# Reading a Binder Interface on a Helix-Hairpin-Helix Domain

The target is a helix-hairpin-helix DNA-binding motif class 1 domain-containing protein from Gammaproteobacteria. The binder is a 93-residue minibinder. Every structure and outcome here is computed by a structure prediction model; none is measured in an assay.

Target sequence: MVKLLKRMLFLVSLLGSGLLFAEPVNVNTADAAQIAIALDGIGMTKAEEIVRYRETHGPFLSTDDLLKVKGIGEKTVEKNRENIEFQHDPGPQ

Starting design: SPPPVFPDEIINQFENLFDNLLIGITSPGPERRRAIAGALKSADIIENHIERERDELDERKGEDTEEEEEELELAELVVALAKAILAVLRALA

Structure prediction before any mutation:
Amino acid sequence: MVKLLKRMLFLVSLLGSGLLFAEPVNVNTADAAQIAIALDGIGMTKAEEIVRYRETHGPFLSTDDLLKVKGIGEKTVEKNRENIEFQHDPGPQ
Amino acid sequence: SPPPVFPDEIINQFENLFDNLLIGITSPGPERRRAIAGALKSADIIENHIERERDELDERKGEDTEEEEEELELAELVVALAKAILAVLRALA
């Protein structure tokens, strides 16, 4: 495992100092790839479930709604809480 | 004897992840987009495996699991670095 870490750090060095820190991801508008990249412990499988859930049940309003998605538990939500954004309130205009 | 934390099929996914990230860093255009997709697929497989191993480790509470926990922590760090690289690559794509 240490050898894999060293190889990954080498790849980071190829990008130089230009690494971008992840901004919060909007789980109502981002695609599955963006969600998977931004959220720790959520890969493409779970990110696709997130997208499918919002398409069938409407937009997420809170972390409680995310807990309803298969494979997403409190532990996963808590470690990502600061990186999860829902959407600005569109409200009736 | 107990199976390794990472069987050969998962080690192959780490190798695929590394190879795709290197391609994504060095090759613009459609190749970068394909490399991003391939890396995301491997990362998903790896993350799902890590979750299963952590669940099994939690069931063995009270046993000596320090070495397995260290391997999982290193693997999680490797995946986190890969996702940081993927965020940059996706911004460039």

The modelled site has two parts. The first is a greasy helix near the start of the target, running from Met1 through Leu4, Leu5, Met8, Leu11 and Leu15, with the charged Arg7 among them. Binder helix 1 meets it with Phe14, Phe18, Leu21, Leu22 and Ile25, while Glu15 pairs with Arg7. Binder helix 3 adds Leu77, Val78, Leu81, Ile85 and Val88.

The second part lies around target residues Ala33 to Lys46. Here binder helix 2 places Leu40 against Ala33, Ile37 and Met44. Asp44 hydrogen-bonds to Thr45 and to the backbone of Met44 and Thr45, and Glu51 pairs with Lys46. From helix 3, Lys83 hydrogen-bonds to target backbone, Leu86 covers Ile37, and Arg90 pairs with Asp31.

Each design below is compared with the incumbent, the best design so far.

## 1. F6M/A87V

Phe6, in the binder's opening loop, rests on the target's Met1. Ala87, on helix 3, only grazes Ile37. What happens if both become other greasy residues?

Result: F6M/A87V ranks far lower, and the incumbent stays. The model no longer places the binder with confidence, so the new contacts cannot be read. Phe6 gives up its aromatic ring and Ala87 gains bulk; either might matter, and the pair does not show which.

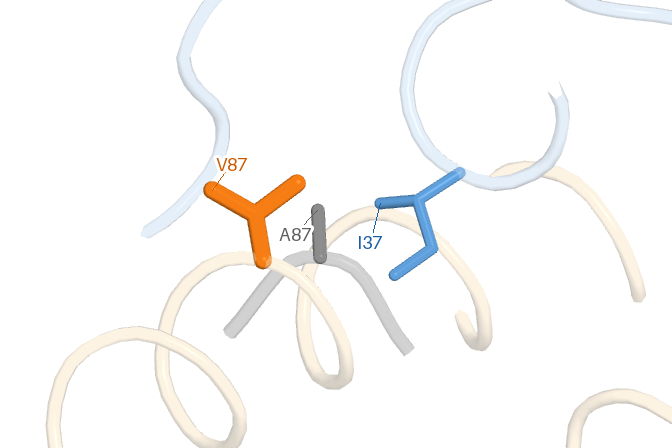
Close-up of A87V beside the target's Ile37, with the old side chain in gray, the new one in orange and the target's residues in blue. Only one of the repeated predictions is pictured each time, with dashes for its possible hydrogen bonds; only those that persist from model to model count as bonds in the text.

## 2. I11L/F18H

Both residues are on helix 1. Ile11 has no steady contact with the target, while Phe18 lies against the target's Arg7 and Leu11. Does a polar ring serve at position 18?

Result: I11L/F18H ranks higher and becomes the incumbent. His18 touches the same two residues as Phe18 did, and Leu11 of the binder still touches nothing steadily, so the contacts alone do not explain the gain. One inference is that a polar ring suits a spot shared by a charged and a greasy residue.

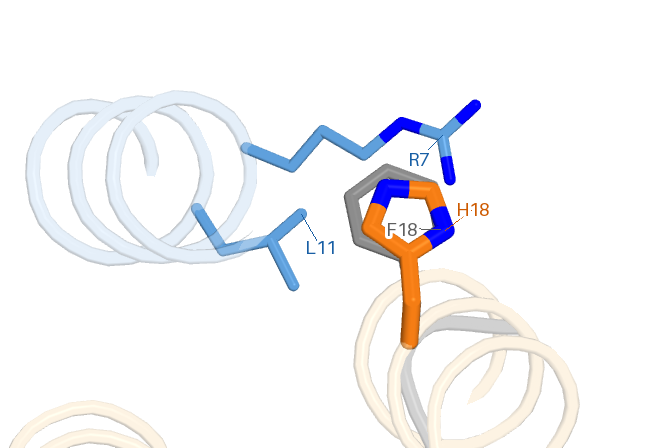
Close-up of F18H beside the target's Arg7 and Leu11.

## 3. L81E/L86I

Leu81 and Leu86 are both on helix 3. The first sits on the target's Met8 and Leu9, the second on Ile37. Can one take a charge while the other changes shape?

Result: L81E/L86I is predicted to bind far more weakly, so the incumbent stays. Glu81 loses Met8 and Leu9 and only brushes Leu19, whereas Ile86 keeps Ile37. The whole pose moves, and Phe14, Glu15 and Leu21 lose contacts with Met1, Arg7 and Met8 respectively. A likely reason is that a charged side chain is poorly suited to so greasy a surface.

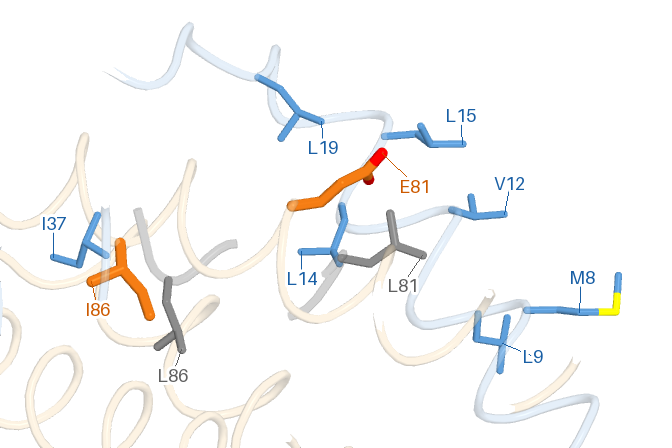
Close-up of L81E/L86I with the target's Met8, Leu9, Val12, Leu14, Leu15, Leu19 and Ile37.

## 4. E51Q/L86Y

Glu51, on helix 2, forms a salt bridge with the target's Lys46. Leu86, on helix 3, covers Ile37. Are a neutral side chain at 51 and a larger, aromatic one at 86 acceptable?

Result: E51Q/L86Y is expected to hurt binding badly, and the incumbent stays. The model offers no placement it trusts, so neither new contact can be described. Glutamine has no charge to offer Lys46, which may contribute, but the tyrosine could equally be to blame.

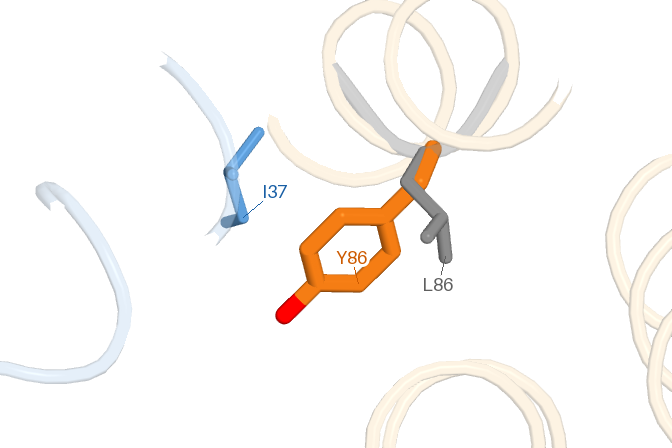
Close-up of L86Y beside the target's Ile37.

## 5. F14M/L22E/A75G

On helix 1, Phe14 touches the target's Met1 and Leu4, and Leu22 touches Leu11. On helix 3, Ala75 touches Met1. What follows from a flexible side chain, a charged one and the smallest residue of all?

Result: F14M/L22E/A75G is predicted to bind more tightly and becomes the incumbent. Met14 keeps both of its partners and Glu22 keeps Leu11, while Gly75 has little left on Met1. Nearby, His18 now also reaches Leu4 and Met8, and Asp19 forms a salt bridge with Arg7, though Leu21 lets go of Leu11. The added charge pairing probably helps, but the three changes come together and cannot be credited separately.

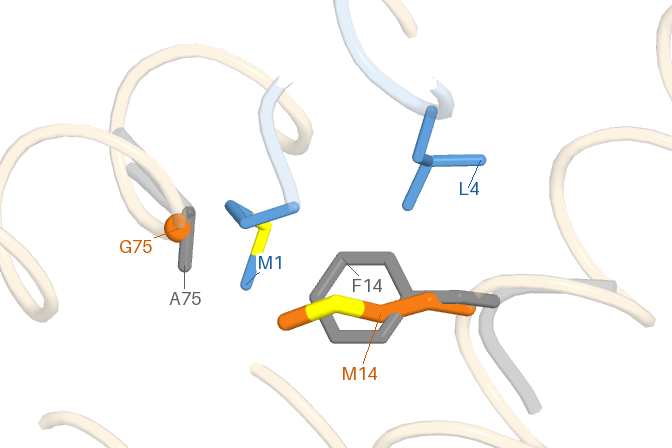
Close-up of F14M/A75G with the target's Met1 and Leu4.

## 6. D44A/L77Y

Asp44, on helix 2, touches the target's Gly43, Met44 and Thr45, with hydrogen bonds to Thr45 and to the backbone of Met44 and Thr45. Leu77, on helix 3, lies on Leu5. How much rests on the acid?

Result: D44A/L77Y ranks far lower, leaving the incumbent in place. Ala44 makes none of those hydrogen bonds and has only slight contact with Gly43 and Met44. Tyr77 still covers Leu5, and Lys83 loses its contact with Ala36. The missing hydrogen bonds are the likeliest reason, though the tyrosine's share is unknown.

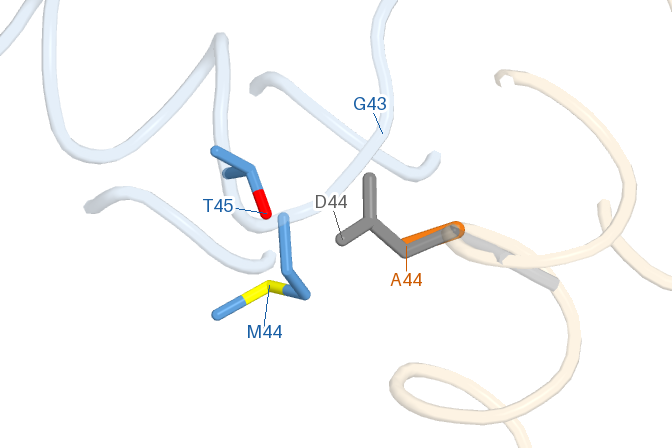
Close-up of D44A with the target's Gly43, Met44 and Thr45.

## 7. E51W/V78I

Glu51 again faces the target's Lys46 from helix 2. Val78, on helix 3, sits on Leu4 and Leu5. Could a large aromatic at 51 and a slightly longer greasy residue at 78 do as well?

Result: E51W/V78I ranks lower, and the incumbent stays. Ile78 actually gains contacts, adding Met1 and Met8 to Leu4 and Leu5. Trp51, however, has only a faint touch on Lys46 and Thr76. The loss of the salt bridge plausibly outweighs the extra greasy contact.

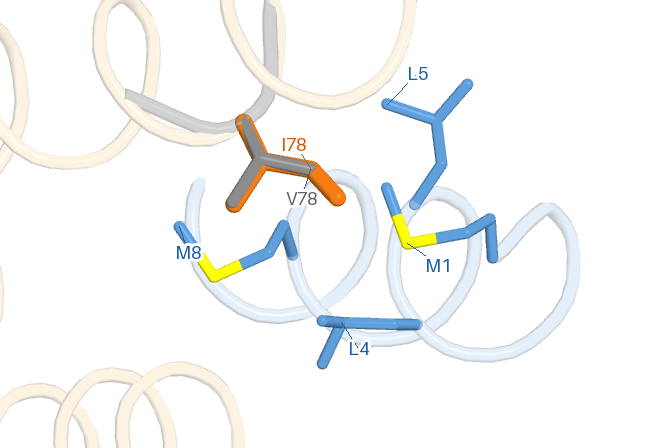
Close-up of V78I with the target's Met1, Leu4, Leu5 and Met8.

## 8. L74I/L81A/A82M

All three residues are on helix 3. Leu74 meets the target's Met1 and Leu5, Leu81 meets Met8 and Leu9, and Ala82 only skims Met8. Can bulk be moved from 81 to its neighbour?

Result: L74I/L81A/A82M is expected to hurt severely, so nothing is carried forward. Confidence in the placement disappears, and with it any reading of the new contacts. Shrinking Leu81 removes greasy surface and Met82 adds bulk at a close spot; either is a possible cause.

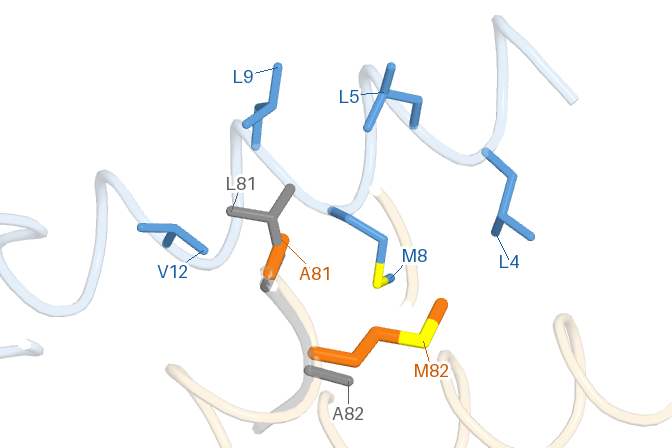
Close-up of L81A/A82M with the target's Leu4, Leu5, Met8, Leu9 and Val12.

## 9. L21I/I25L/R90V

On helix 1, Leu21 touches the target's Met8, and Ile25 touches Leu11, Leu14 and Leu15. On helix 3, Arg90 pairs with Asp31 and lies along Ala33 and Ile37. What if two greasy residues trade shapes and the arginine turns greasy?

Result: L21I/I25L/R90V is predicted to bind more weakly, and the incumbent holds. Ile21 loses Met8, Leu25 keeps only Leu11, and Val90 keeps Ile37 but not the salt bridge. Leu81 picks up Val12, while His18 and Glu22 both lose Leu11. Losing the charge pair with Asp31 is one plausible reason among several.

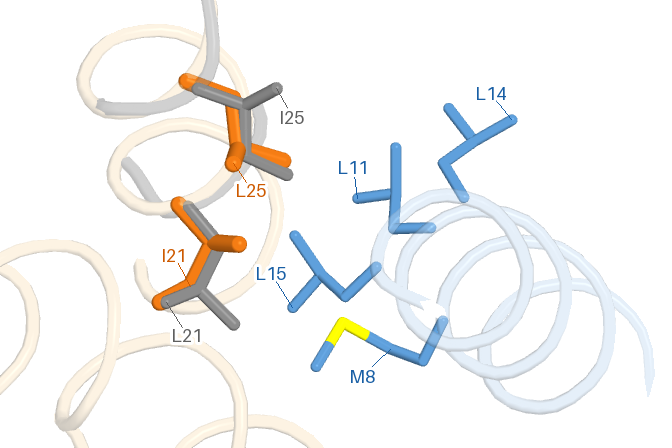
Close-up of L21I/I25L with the target's Met8, Leu11, Leu14 and Leu15.

## 10. H18F/L86I

His18, on helix 1, touches the target's Leu4, Arg7, Met8 and Leu11 and hydrogen-bonds to Arg7. Leu86, on helix 3, covers Ile37. Does the histidine matter now that its surroundings have changed?

Result: H18F/L86I ranks far lower, and the incumbent remains. Phe18 touches the same four residues but lacks the hydrogen bond, and Ile86 stays on Ile37. Glu22 gains a salt bridge with Arg7 as Glu15 loses its own. The lost hydrogen bond fits the direction of the result, though hardly its size.

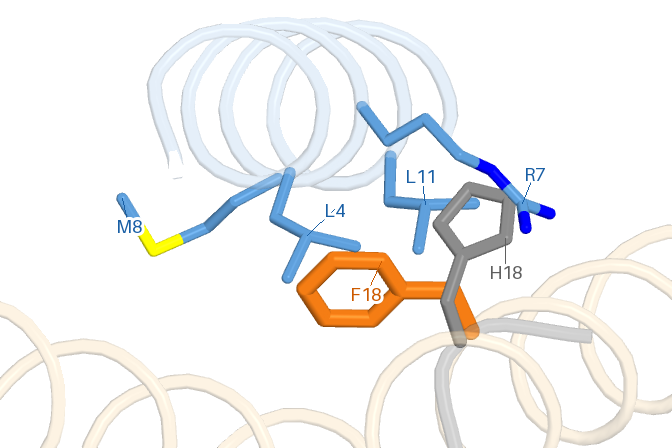
Close-up of H18F with the target's Leu4, Arg7, Met8 and Leu11.

## 11. M14F/H18F

Met14 and His18 share helix 1, with Met14 resting on the target's Met1 and Leu4. Would two aromatic rings suit this stretch?

Result: M14F/H18F is predicted to bind far more weakly, so the incumbent stays. Phe14 keeps Leu4 but loses Met1, and Phe18 again lacks the hydrogen bond to Arg7. On helix 3, Leu77 loses Leu5 and Val78 loses Leu4. Glu22 does gain a salt bridge with Arg7, which evidently does not compensate. The stiffer, bulkier ring at 14 may fit less well than methionine.

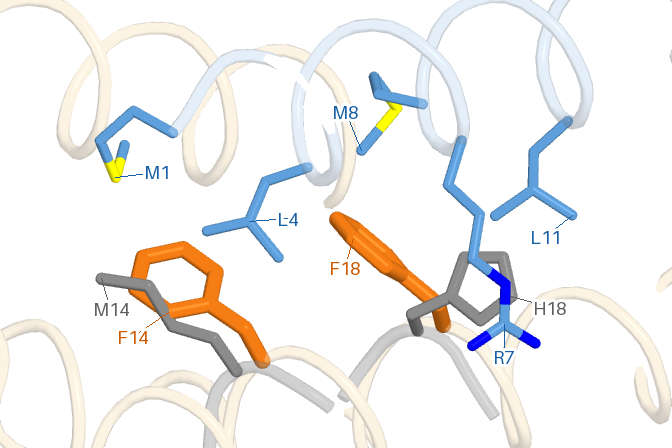
Close-up of M14F/H18F with the target's Met1, Leu4, Arg7, Met8 and Leu11.

## 12. V78M/L81A/V88I

These helix 3 residues all face greasy parts of the target: Val78 on Leu4 and Leu5, Leu81 on Met8 and Leu9, Val88 on Leu15 and Leu19. Can gains at the outer two offset a smaller residue at 81?

Result: V78M/L81A/V88I ranks lower, and the incumbent is kept. Met78 adds Met8, but Ala81 has only traces of contact with Leu9 and Val12, and Ile88 loses Leu19. On helix 1, Met14 loses Leu4, while His18 and Glu22 lose Leu11. The greasy surface given up at 81 is a reasonable suspect.

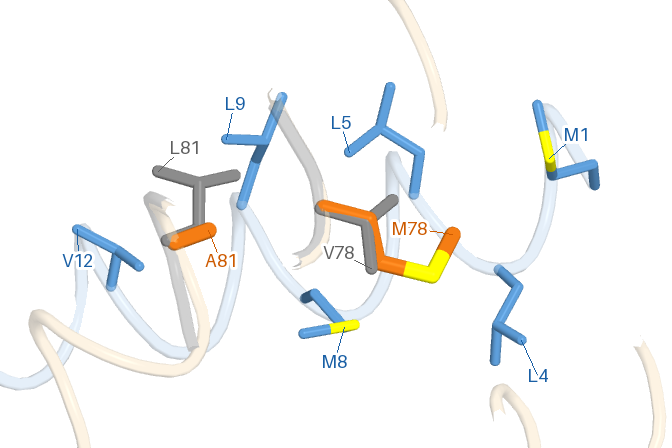
Close-up of V78M/L81A with the target's Met1, Leu4, Leu5, Met8, Leu9 and Val12.

## 13. L40Y/L77D

Leu40, on helix 2, fills the space by the target's Ala33, Ile37 and Met44. Leu77, on helix 3, covers Leu5. What do a larger aromatic and an acid do here?

Result: L40Y/L77D is expected to hurt greatly, and the incumbent stays. The model cannot settle on a pose, so the contacts are unknown. An acid facing Leu5 is a poor chemical match, but Tyr40 may be at fault too.

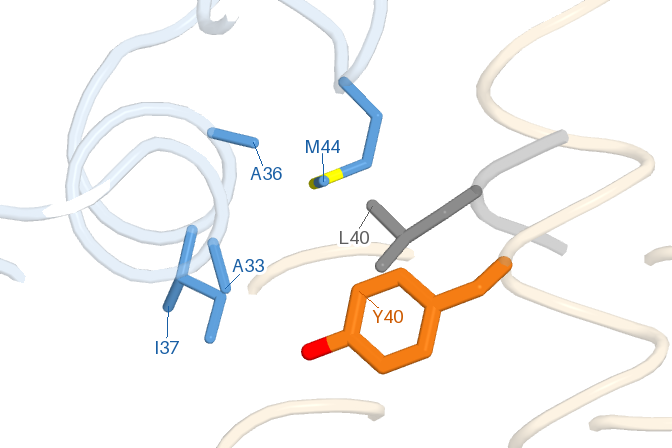
Close-up of L40Y with the target's Ala33, Ala36, Ile37 and Met44.

## 14. D44F/E51Q/A82M

Asp44 and Glu51 are the helix 2 acids facing the target's Thr45 and Lys46. Ala82, on helix 3, lies close to Met8. Can the site do without both acids while 82 grows?

Result: D44F/E51Q/A82M ranks far lower, so the incumbent is unchanged. No trustworthy placement emerges. Phenylalanine cannot replace the hydrogen bonds of Asp44, and glutamine cannot replace the charge of Glu51, but the share of each change stays open.

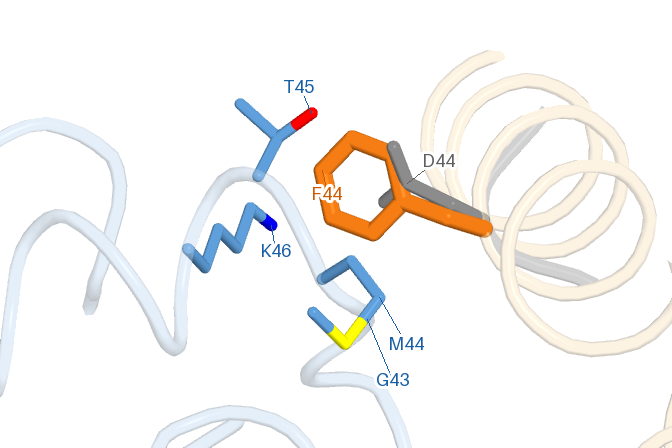
Close-up of D44F, laid onto the earlier design's pose, with the target's Gly43, Met44, Thr45 and Lys46.

## 15. D44S/V78K

Serine is small and polar, so it could still hydrogen-bond at position 44. Lysine would bring a charge to 78, beside the target's Leu4 and Leu5. Is polarity enough at one site, and is charge tolerable at the other?

Result: D44S/V78K is predicted to bind far more weakly, and the incumbent stays. The pose is again too uncertain to read. A lysine against two leucines is an evident mismatch, so this design cannot say how serine would fare alone.

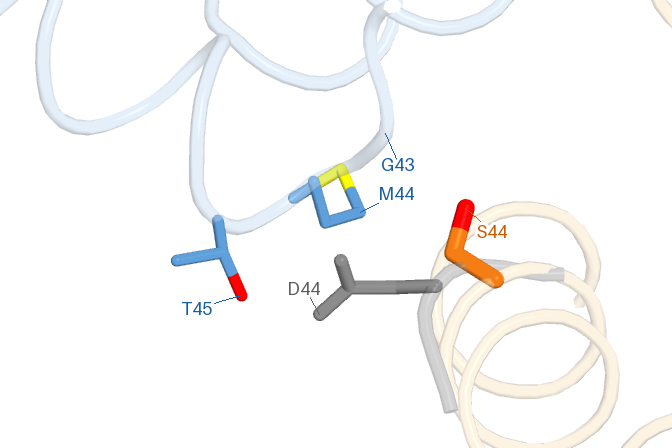
Close-up of D44S with the target's Gly43, Met44 and Thr45.

## 16. E47D/G75R/L86F

Glu47, on helix 2, hydrogen-bonds to the backbone of the target's Gly41, despite the like charge of Asp40 nearby. Gly75, on helix 3, is near Met1, and Leu86 covers Ile37. Do a shorter acid, a long charged residue and an aromatic fit these places?

Result: E47D/G75R/L86F ranks far lower, and the incumbent is retained. The model finds no reliable pose. Arginine brings both bulk and charge to a spot beside greasy Met1, a plausible cause, but the other two changes cannot be cleared.

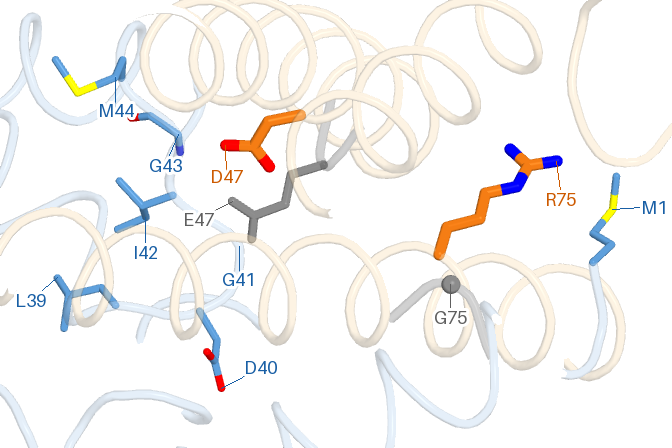
Close-up of E47D/G75R with the target's Met1, Leu39, Asp40, Gly41, Ile42, Gly43 and Met44.

## The best design

The best overall is the incumbent set by F14M/L22E/A75G, which also carries I11L/F18H. It ranks far higher than the starting design, and its modelled interface is confident.

Final design: SPPPVFPDEILNQMENLHDNLEIGITSPGPERRRAIAGALKSADIIENHIERERDELDERKGEDTEEEEEELELGELVVALAKAILAVLRALA

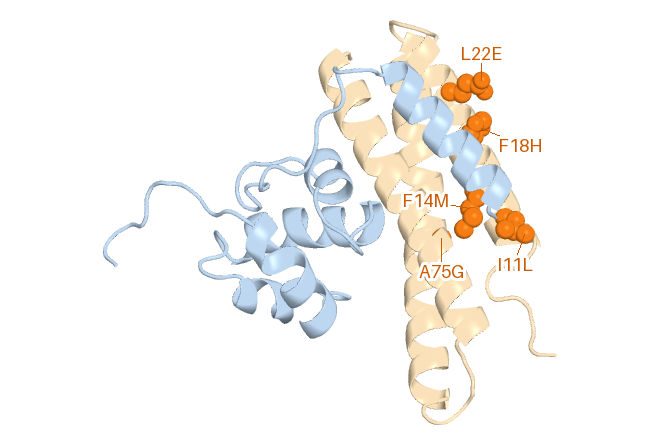
The whole final complex, with the target in pale blue, the binder in pale orange and the side chains that differ from the start as orange spheres.

## What this target wants from a binder

The predictions favor a greasy face against the target's first helix, with polar groups placed where they have partners. On helix 3, Leu81 is best kept: designs with alanine or glutamate there all rank lower, always alongside other changes. Val78 suits its place, and even longer greasy residues that gain contacts come in lower-ranked designs. Leu86 should stay too, since isoleucine, tyrosine and phenylalanine each appear only in designs that fall far behind.

Around Arg7, the predictions favor histidine at 18 over phenylalanine, with acids at 15 and 19. Methionine at 14 and glutamate at 22 belong to the best design, though their separate worth is untested.

On helix 2, Asp44 looks hard to replace: alanine, phenylalanine and serine all accompany large losses. Glu51 should keep its charge for Lys46, as neither glutamine nor tryptophan holds up. Leu40 fills a greasy pocket, and Arg90 on helix 3 answers Asp31.

What to avoid is charge facing the leucines, added bulk at 75 or 82, and trading a hydrogen bond or salt bridge for greasy surface. Because every design combines changes, these remain leanings, not proofs about any single residue.